Nanobody substitutions against a DUF1844 domain-containing protein

The starting design was a nanobody (VHH) modelled against a largely helical surface of a DUF1844 domain-containing protein from the Bacteroidota/Chlorobiota group.

Starting design: QLQLVESGGGLVQAGGSLRLSCTASGSVGNMGWFRQGPGKEREFVAVINWFLGSTYYVDSVKGRFTISRDNAKNTLYLQMNSLKSEDTAVYYCAALALSPFTGFYWGKGTRVTVSS

Target: MEHNTNEILFLQLVMQNQQIAIMSMGKLKHPVTDKIERNLELAKISIDTLDMLKVKTKGNLSEYEEKFLDEVIRELKLNYVEEVNKDQGKGEKEMGEKENNEEKKEEK

This is the structural model for those sequences.
């Protein structure tokens, strides 16, 4: 596509990683599988990729591009920490349901 | 294949308003509007964050344009108020599929002409 500027490609890359992170945190159903899929390692990789992008592009982004990237990174990191904390606290609050959940993965 | 169909373009006098619509044929994530004026490259106009619902605009349209999305209808909107001749362009809907190997999908565009 002859009209893909560096700005368009940059925004595209940021938004792609954001979408992967959001899905990997189990926030939305996957459009192909129609299942909520949770993989916090993949979410972290996507966030780390955006952090790397910020470092590698320092001094070369427009004010608007920089603000957008910063906002995306900040919101993803907050959500990621929240998801990690849910795993740490889940055993205290959902003890009875946790044991049943381990067996029903194969029946669904 | 994912398709985006824009509508709502037309001829309008300066100071007027138009509402653009874009409907996606399948599941998409983030969506936005870009435009290409005569003799210019395609430029960013607005995007709506699929997860956060936040909106972000190029400075030249802030306060005049409003982006919104109806996820149930898979439809993106751009309300354009207080139109200026500099807003004359072909407006393109853009969307990301949730597949990791794709870039923006683009509509064919809808022409907006602002006369003085």
């Amino acid at each position: 596509m002859e009209h893909n500027t560096n700005e368009i490609l940059f925004l595209q890359l940021v938004m792609q990683n954001q979408q992967i992170a959001i899905m990997s945190m189990g926030k939305l159903k996957h459009p192909v599988t129609d299942k909520i899929e949770r993989n916090l390692e993949l979410a972290k990789i996507s966030i780390d990729t955006l952090d790397m992008l910020k470092v590698k592009t320092k001094g070369n982004l427009s004010e608007y591009e920089e603000k957008f990237l910063d906002e995306v990174i900040r919101e993803l990191k907050l959500n990621y920490v929240e998801e990690v904390n849910k795993d740490q606290g889940k055993g205290e609050k959902e003890m009875g349901e946790k044991e049943n959940n381990e067996e029903k993965k194969e029946e669904k | 294949q994912l398709q985006l169909v824009e509508s709502g373009g037309g001829l309008v006098q300066a100071g007027g308003s138009l509402r653009l619509s874009c409907t996606a044929s399948g599941s998409v994530g983030n969506m936005g509007w870009f435009r290409q004026g005569p003799g210019k490259e395609r430029e960013f106009v607005a995007v709506i964050n699929w997860f956060l619902g936040s909106t972000y605009y190029v400075d030249s349209v802030k306060g005049r344009f409003t982006i919104s999305r109806d996820n149930a209808k898979n439809t993106l909107y751009l309300q354009m108020n207080s139109l200026k001749s500099e807003d004359t362009a072909v407006y393109y809907c853009a969307a990301l599929a949730l597949s990791p190997f794709t870039g923006f999908y683009w509509g064919k565009g809808t022409r907006v002409t602002v006369s003085s």

Residues were numbered sequentially along each chain, not by an antibody scheme. Binder Phe34, Phe44, Val47, Phe104 and Trp106 covered a hydrophobic strip formed by target Ile8, Leu11 and Met15. Binder Asn30, Asn49, Thr102 and Phe104 hydrogen-bonded to the target glutamines alongside it: Gln12, Gln16, Gln18 and Gln19. Binder Leu52 and Tyr56 reached a second helical stretch of the target, at Tyr64, Phe68 and Glu75. All structures and binding changes were computed predictions, and none was checked by experiment.

1. Leu96→Met with Leu98→Ala scored above the starting design and became the current lead. Met96 kept the leucine's contacts with target Met15 and Gln16 but not Gln19. Leu98 had rested against target Gln19, Met23 and Pro31, whereas Ala98 only grazed Gln19 and Leu28. Binder Pro100 now met target Ile20, and binder Phe34 met target Leu11. Removing bulk may have let the loop settle better, though neither substitution could be credited separately.

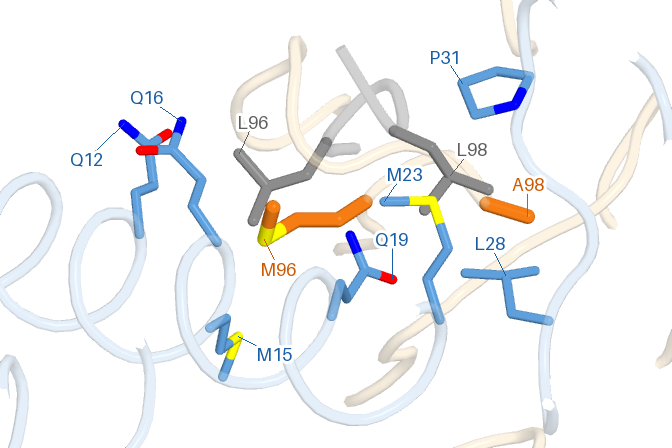
Leu96→Met and Leu98→Ala near target Met15, Gln16, Gln19 and Met23, with old side chains gray, new ones orange and target residues blue. Each close-up shows one of several predicted models, with close polar atoms joined by dashes; the text goes by what most predictions agree on, which may be fewer bonds.

2. Ser54→Asp with Tyr56→Leu scored far below the current lead. Ser54 had hydrogen-bonded to target Glu75, and Tyr56 had lain against target Lys67 and Phe68. The candidate could not be placed reliably, so its contacts were unknown. A carboxylate beside a glutamate and the loss of an aromatic ring were both plausible costs.

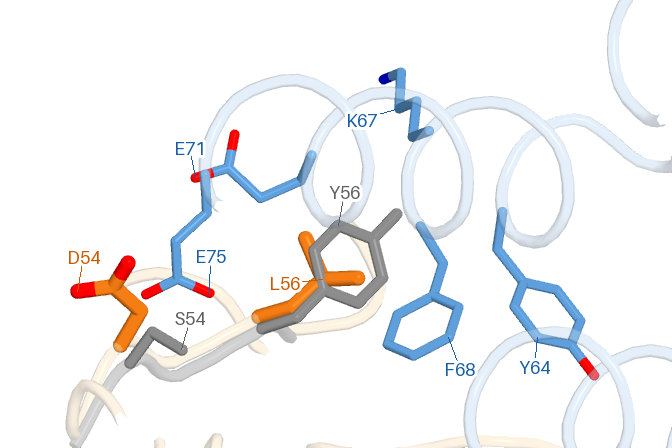
Ser54→Asp and Tyr56→Leu, overlaid on the earlier design's pose, near target Lys67, Phe68 and Glu75.

3. Phe51→Ile, made alone, scored above the current lead and was carried forward. The phenylalanine had contacted only target Leu28, while the isoleucine reached Ile22 and Lys27 as well. Binder Ala98 also closed onto target Leu28. The compact, branched side chain apparently fitted this largely nonpolar spot better than a flat ring.

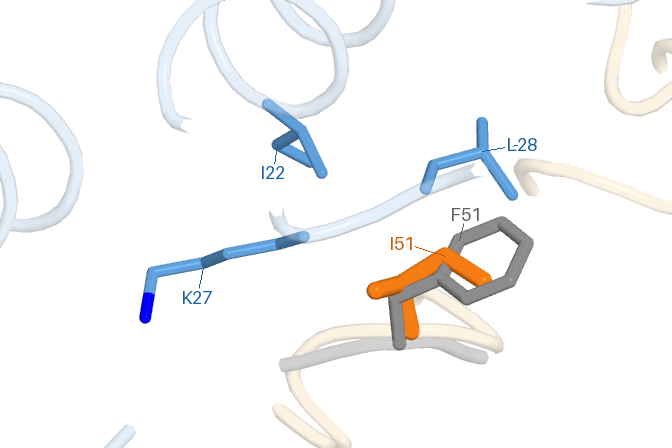
Phe51→Ile beside target Ile22, Lys27 and Leu28.

4. The candidate with Gly29→Ala and Gly103→Tyr scored about level with the current lead and was not kept. Ala29 firmed up a marginal contact with target Gln19, but Tyr103, like the glycine, only brushed target Gln12 and Gln16. The large ring added little to the interface, and new contacts elsewhere brought no clear benefit.

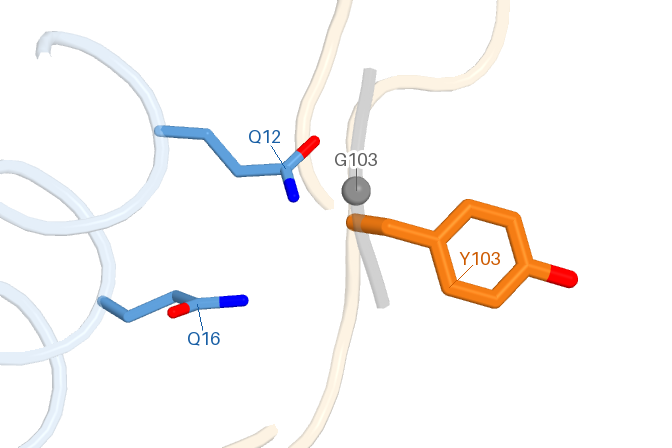
Gly103→Tyr near target Gln12 and Gln16.

5. Ser99→Tyr left the score essentially unchanged, and the current lead stood. Serine had touched target Pro31, and tyrosine spread across His30, Pro31 and Val32 of that loop. Binder Pro100, however, lost target Met23, which may have offset the broader coverage.

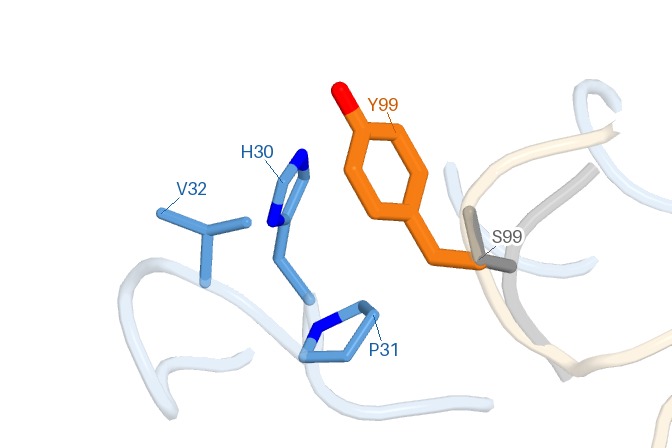
Ser99→Tyr beside target His30, Pro31 and Val32.

6. Together, Ser54→Arg and Phe104→Leu scored below the current lead. Arg54 replaced the hydrogen bond to target Glu75 with a salt bridge, but came near the like charge of target Arg74. Leu104 held on to target Gln12, including the backbone hydrogen bond, while losing the ring's contacts with Ile8, Leu11 and Met15. Uncovering that strip was a likely cost, possibly compounded by repulsion.

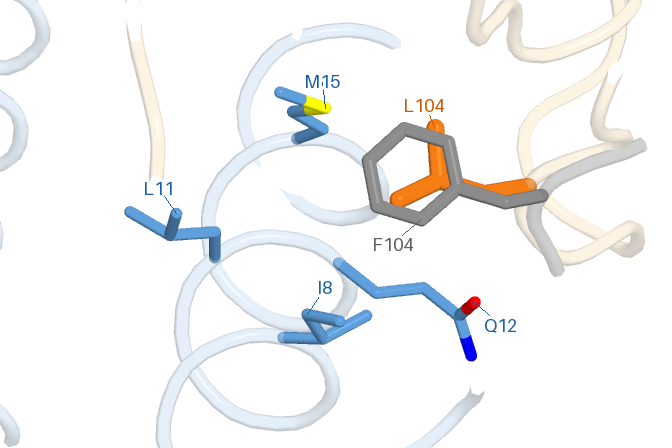
Phe104→Leu near target Ile8, Leu11, Gln12 and Met15.

7. Met96→Thr with Pro100→Asp scored on a par with the current lead and was set aside. The shorter Thr96 kept target Met15 but not Gln16. Asp100 gave up the proline's contacts with target Ile20 and Met23 and made a backbone hydrogen bond to Gln19. Neighbouring backbone bonds also rearranged, so polar gains may have balanced the lost packing.

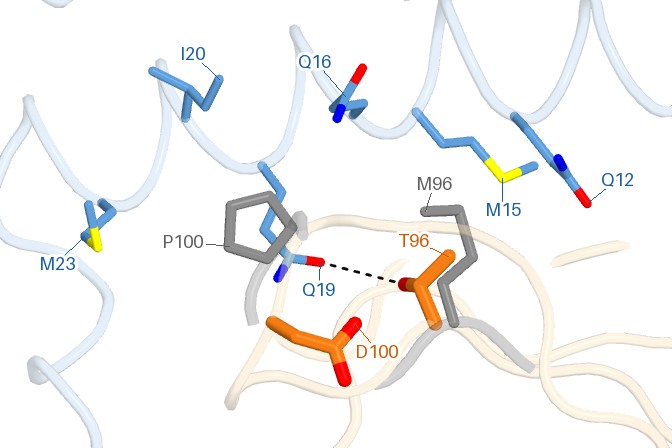
Met96→Thr and Pro100→Asp near target Met15, Gln16, Gln19, Ile20 and Met23.

8. With Ile51→Gln and Leu52→Lys, the candidate scored far below the current lead. The original pair had covered target Ile22, Lys27, Leu28 and Glu75; no dependable placement emerged for the replacements. Polar and charged groups presumably suited the surface around target Ile22 poorly, even with a glutamate nearby.

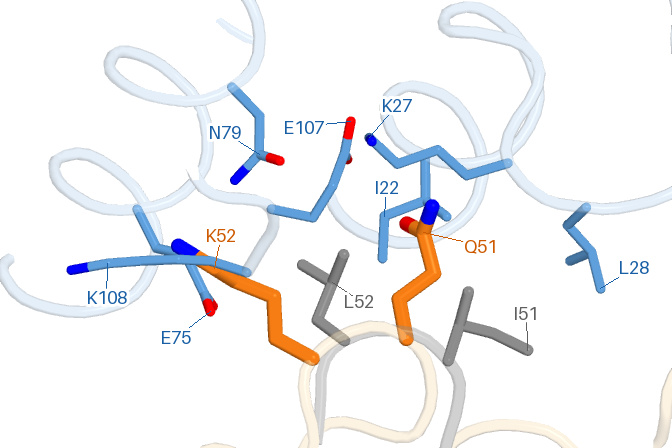
Ile51→Gln and Leu52→Lys, overlaid on the earlier design's pose, near target Ile22, Lys27, Leu28 and Glu75.

9. Gly29→Met and Ser54→Tyr scored well below the current lead. Met29 lay against target Gln18 and Gln19, where glycine had hardly reached Gln19. Tyr54 leaned on target Glu75 but hydrogen-bonded to Asn79 instead. Meanwhile binder Leu52, Ala98 and Ser99 lost their packing against target Glu75, Leu28 and Pro31, respectively, suggesting that the added bulk displaced other parts of the interface.

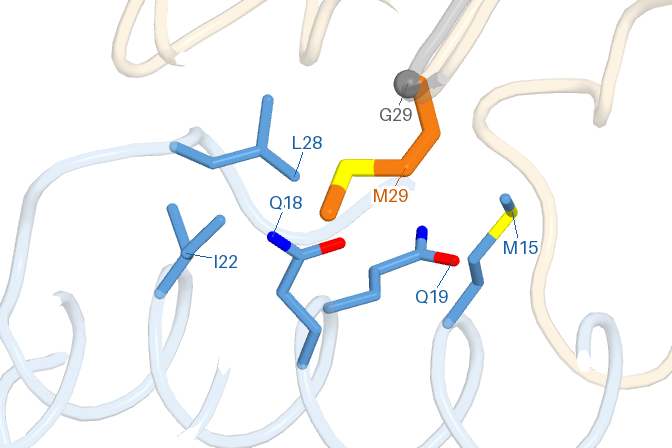
Gly29→Met near target Met15, Gln18 and Gln19.

10. Ser99→Tyr with Phe101→Pro scored above the current lead and replaced it. Tyr99 extended the serine's contact with target Pro31 to Met23, His30 and Val32. Phe101 had only skimmed target Pro31, whereas Pro101 sat against Gln19 and made a backbone hydrogen bond to Gln16. Since Tyr99 alone had made no difference in candidate 5, the gain pointed to the proline, alone or in concert with the tyrosine. Its ring may have held the loop in a suitable shape.

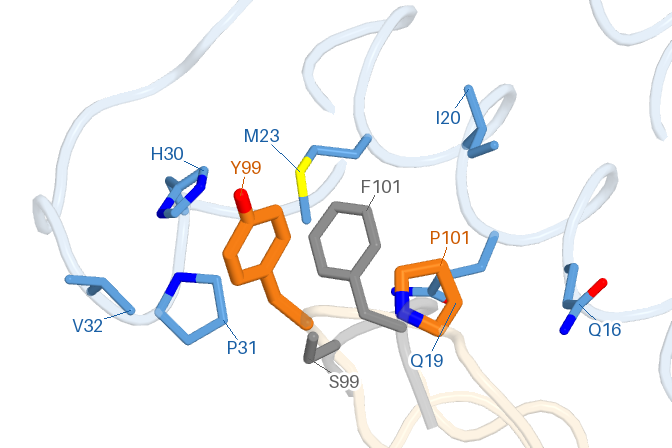
Ser99→Tyr and Phe101→Pro near target Gln16, Gln19, Met23, His30, Pro31 and Val32.

11. Pairing Tyr56→Leu with Pro101→Leu gave a score below the current lead. Leu56 kept target Phe68 but exchanged Lys67 for Glu71. Leu101 retained target Gln19 and added Ile20, yet lost the backbone hydrogen bond to Gln16. Either the missing aromatic surface or a looser loop could have been responsible.

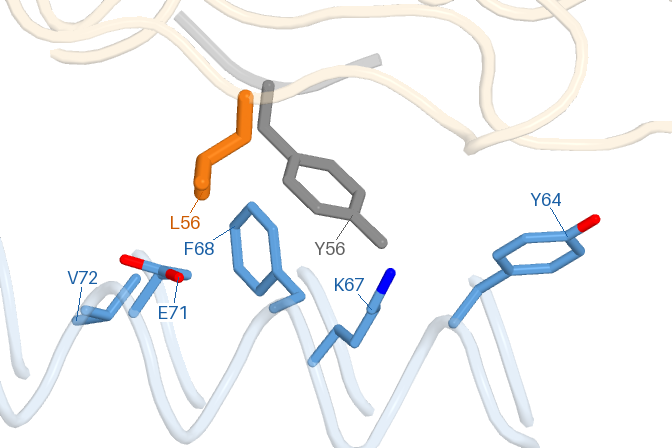
Tyr56→Leu near target Lys67, Phe68 and Glu71.

12. Leu52→Gly with Tyr56→Arg scored far below the current lead. Glycine made no lasting contact where leucine had bridged target Ile22 and Glu75. Arg56 stayed on target Phe68 and formed a salt bridge with Glu71, but put positive charge near Lys67. Binder Phe104 also came away from target Ile8 and Leu11. The salt bridge apparently could not make up for these costs.

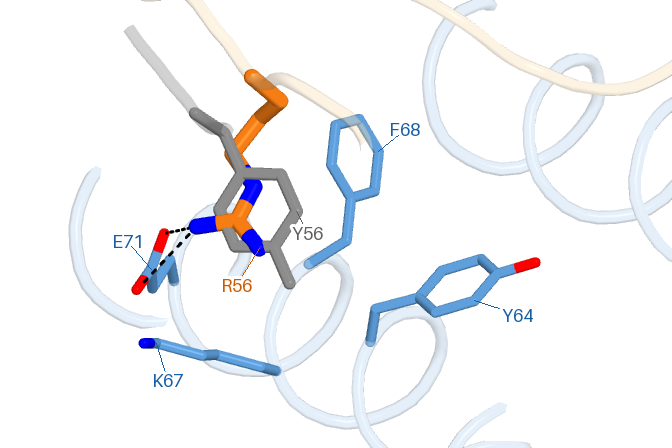
Tyr56→Arg near target Tyr64, Lys67, Phe68 and Glu71.

13. The candidate carrying Asn49→Ala and Ala98→His scored a long way below the current lead. Position 49 made only glancing contacts before and after. His98 kept the backbone hydrogen bond to target Gln19 and added contacts with Leu28 and Pro31. Farther off, binder Phe104 lost target Ile8 and Leu11, and binder Tyr56 lost target Lys67. The histidine may have tilted the binder, or Asn49 may have had a supporting role.

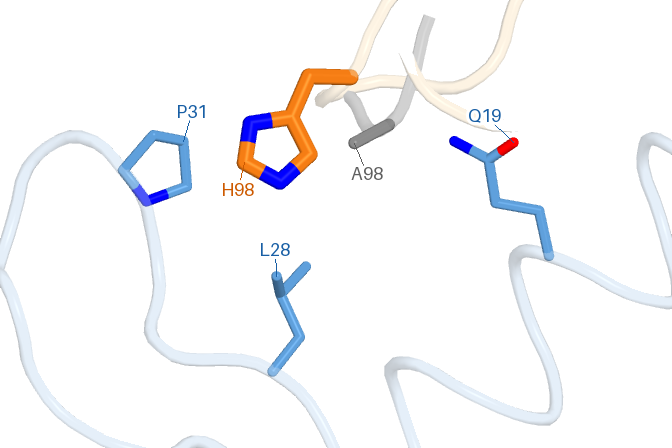
Ala98→His beside target Gln19, Leu28 and Pro31.

14. Met96→Tyr plus Pro101→Gln scored far below the current lead. Tyr96 met target Gln12, Met15 and Gln16, just as methionine had, but Gln101 lost the proline's hold on Gln16 and Gln19. Binder Phe34 and Phe44 left target Leu11, and binder Val47 left target Met15. The bulky ring may have propped the surfaces apart while the loop lost its constraint.

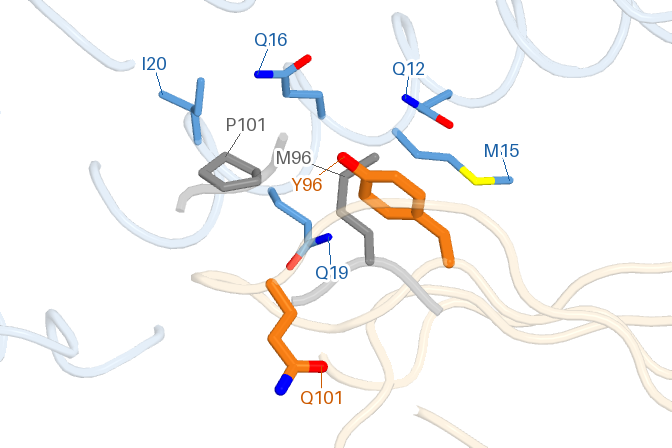
Met96→Tyr and Pro101→Gln near target Gln12, Met15, Gln16 and Gln19.

15. Combining Asn49→Ser with Pro101→Phe put the score far below the current lead. Asn49 had lightly touched target Gln18 and Ile22, and Pro101 had engaged target Gln16 and Gln19. The new complex was too uncertain to interpret. Phe101 had been compatible with Tyr99 in candidate 5, so Ser49 probably contributed, although the asparagine's sparse contacts did not explain why.

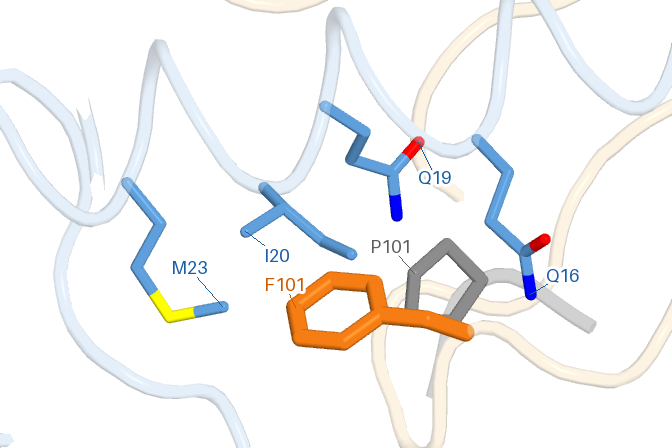
Pro101→Phe near target Gln16, Gln19, Ile20 and Met23.

16. Val47→Leu and Ile51→Leu scored below the current lead. Leu47 kept target Met15 and added Phe68, while Leu51 kept target Ile22 and traded Lys27 for Leu28. New hydrogen bonds appeared elsewhere, but binder Tyr56, Ala98 and Phe104 lost contacts. With hydrophobic character preserved, side-chain shape seemed to matter at one or both positions.

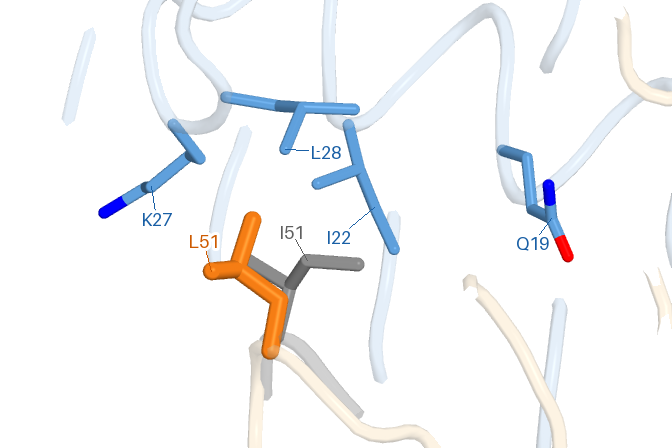
Ile51→Leu beside target Ile22, Lys27 and Leu28.

17. For Ser54→Thr with Pro101→Ala, the score fell below the current lead. Thr54 preserved the hydrogen bond to target Glu75 and added packing there. Ala101 still touched target Gln19 but lacked the backbone bond to Gln16. Losing the proline was the likelier cause, though it was not tested alone.

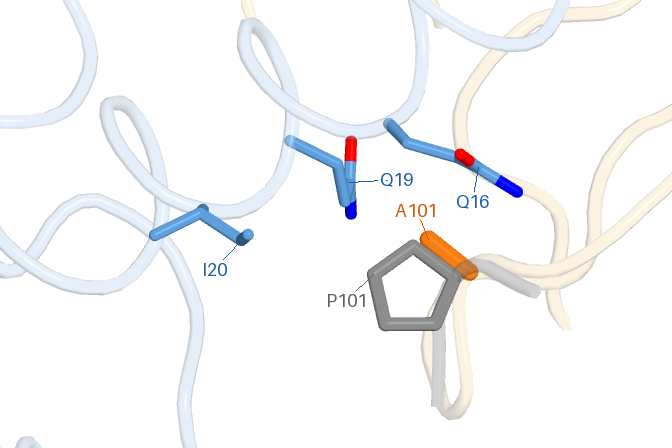
Pro101→Ala near target Gln16, Gln19 and Ile20.

18. Met96→Leu, a return to the starting residue, scored about the same as the current lead, and Met96 stayed. Leucine kept target Met15 and Gln16 but not Gln12, and binder Arg42 regained target Ile8. The two side chains looked interchangeable here, hinting that Ala98 had mattered more in candidate 1, although the surrounding loop had since changed.

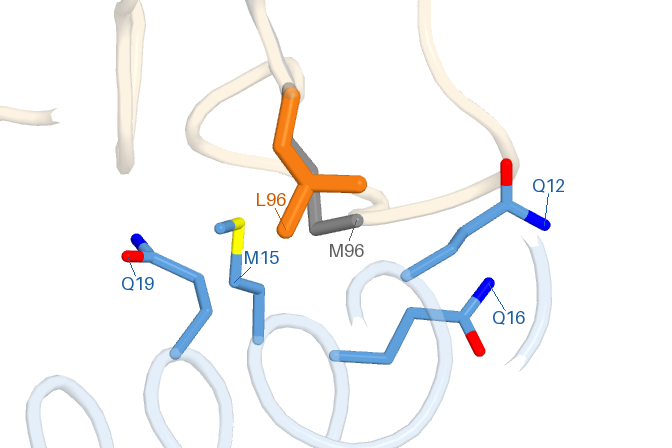
Met96→Leu near target Gln12, Met15, Gln16 and Gln19.

Candidate 10 was the best design overall, carrying Phe51→Ile, Leu96→Met, Leu98→Ala, Ser99→Tyr and Phe101→Pro. It scored far above the start, with a confidently predicted interface.

Final design: QLQLVESGGGLVQAGGSLRLSCTASGSVGNMGWFRQGPGKEREFVAVINWILGSTYYVDSVKGRFTISRDNAKNTLYLQMNSLKSEDTAVYYCAAMAAYPPTGFYWGKGTRVTVSS

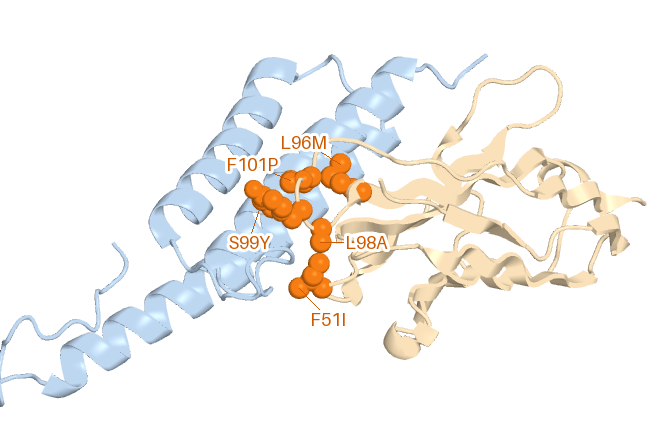
The whole final complex, with the target pale blue, the binder pale orange and side chains that differ from the start as orange spheres.

The predictions favored a binder that kept target Ile8, Leu11 and Met15 covered with Phe34, Phe44, Val47, Phe104 and Trp106. Around target Ile22 they favored aliphatic side chains, Ile51 and Leu52. On the second helical stretch, the best design offered a small hydroxyl residue, Ser54, to target Glu75 and an aromatic one, Tyr56, to target Lys67 and Phe68. In the binder's long loop, the preferred pattern was methionine or leucine at 96, a small residue at 98 and proline at 101, with backbone hydrogen bonds to the target's glutamines. Binder Tyr99 covered the target's Pro31 loop but gave no predicted gain alone.

The binder changes to avoid, inferred from paired substitutions, were polar residues at 51 and 52, glycine at 52, charge or bulk at 54, rings at 96 or 98, and replacement of Asn49, Tyr56, Pro101 or Phe104. Added contacts, even salt bridges, did not improve predicted binding when the binder's aromatic residues lost their hold on the hydrophobic strip.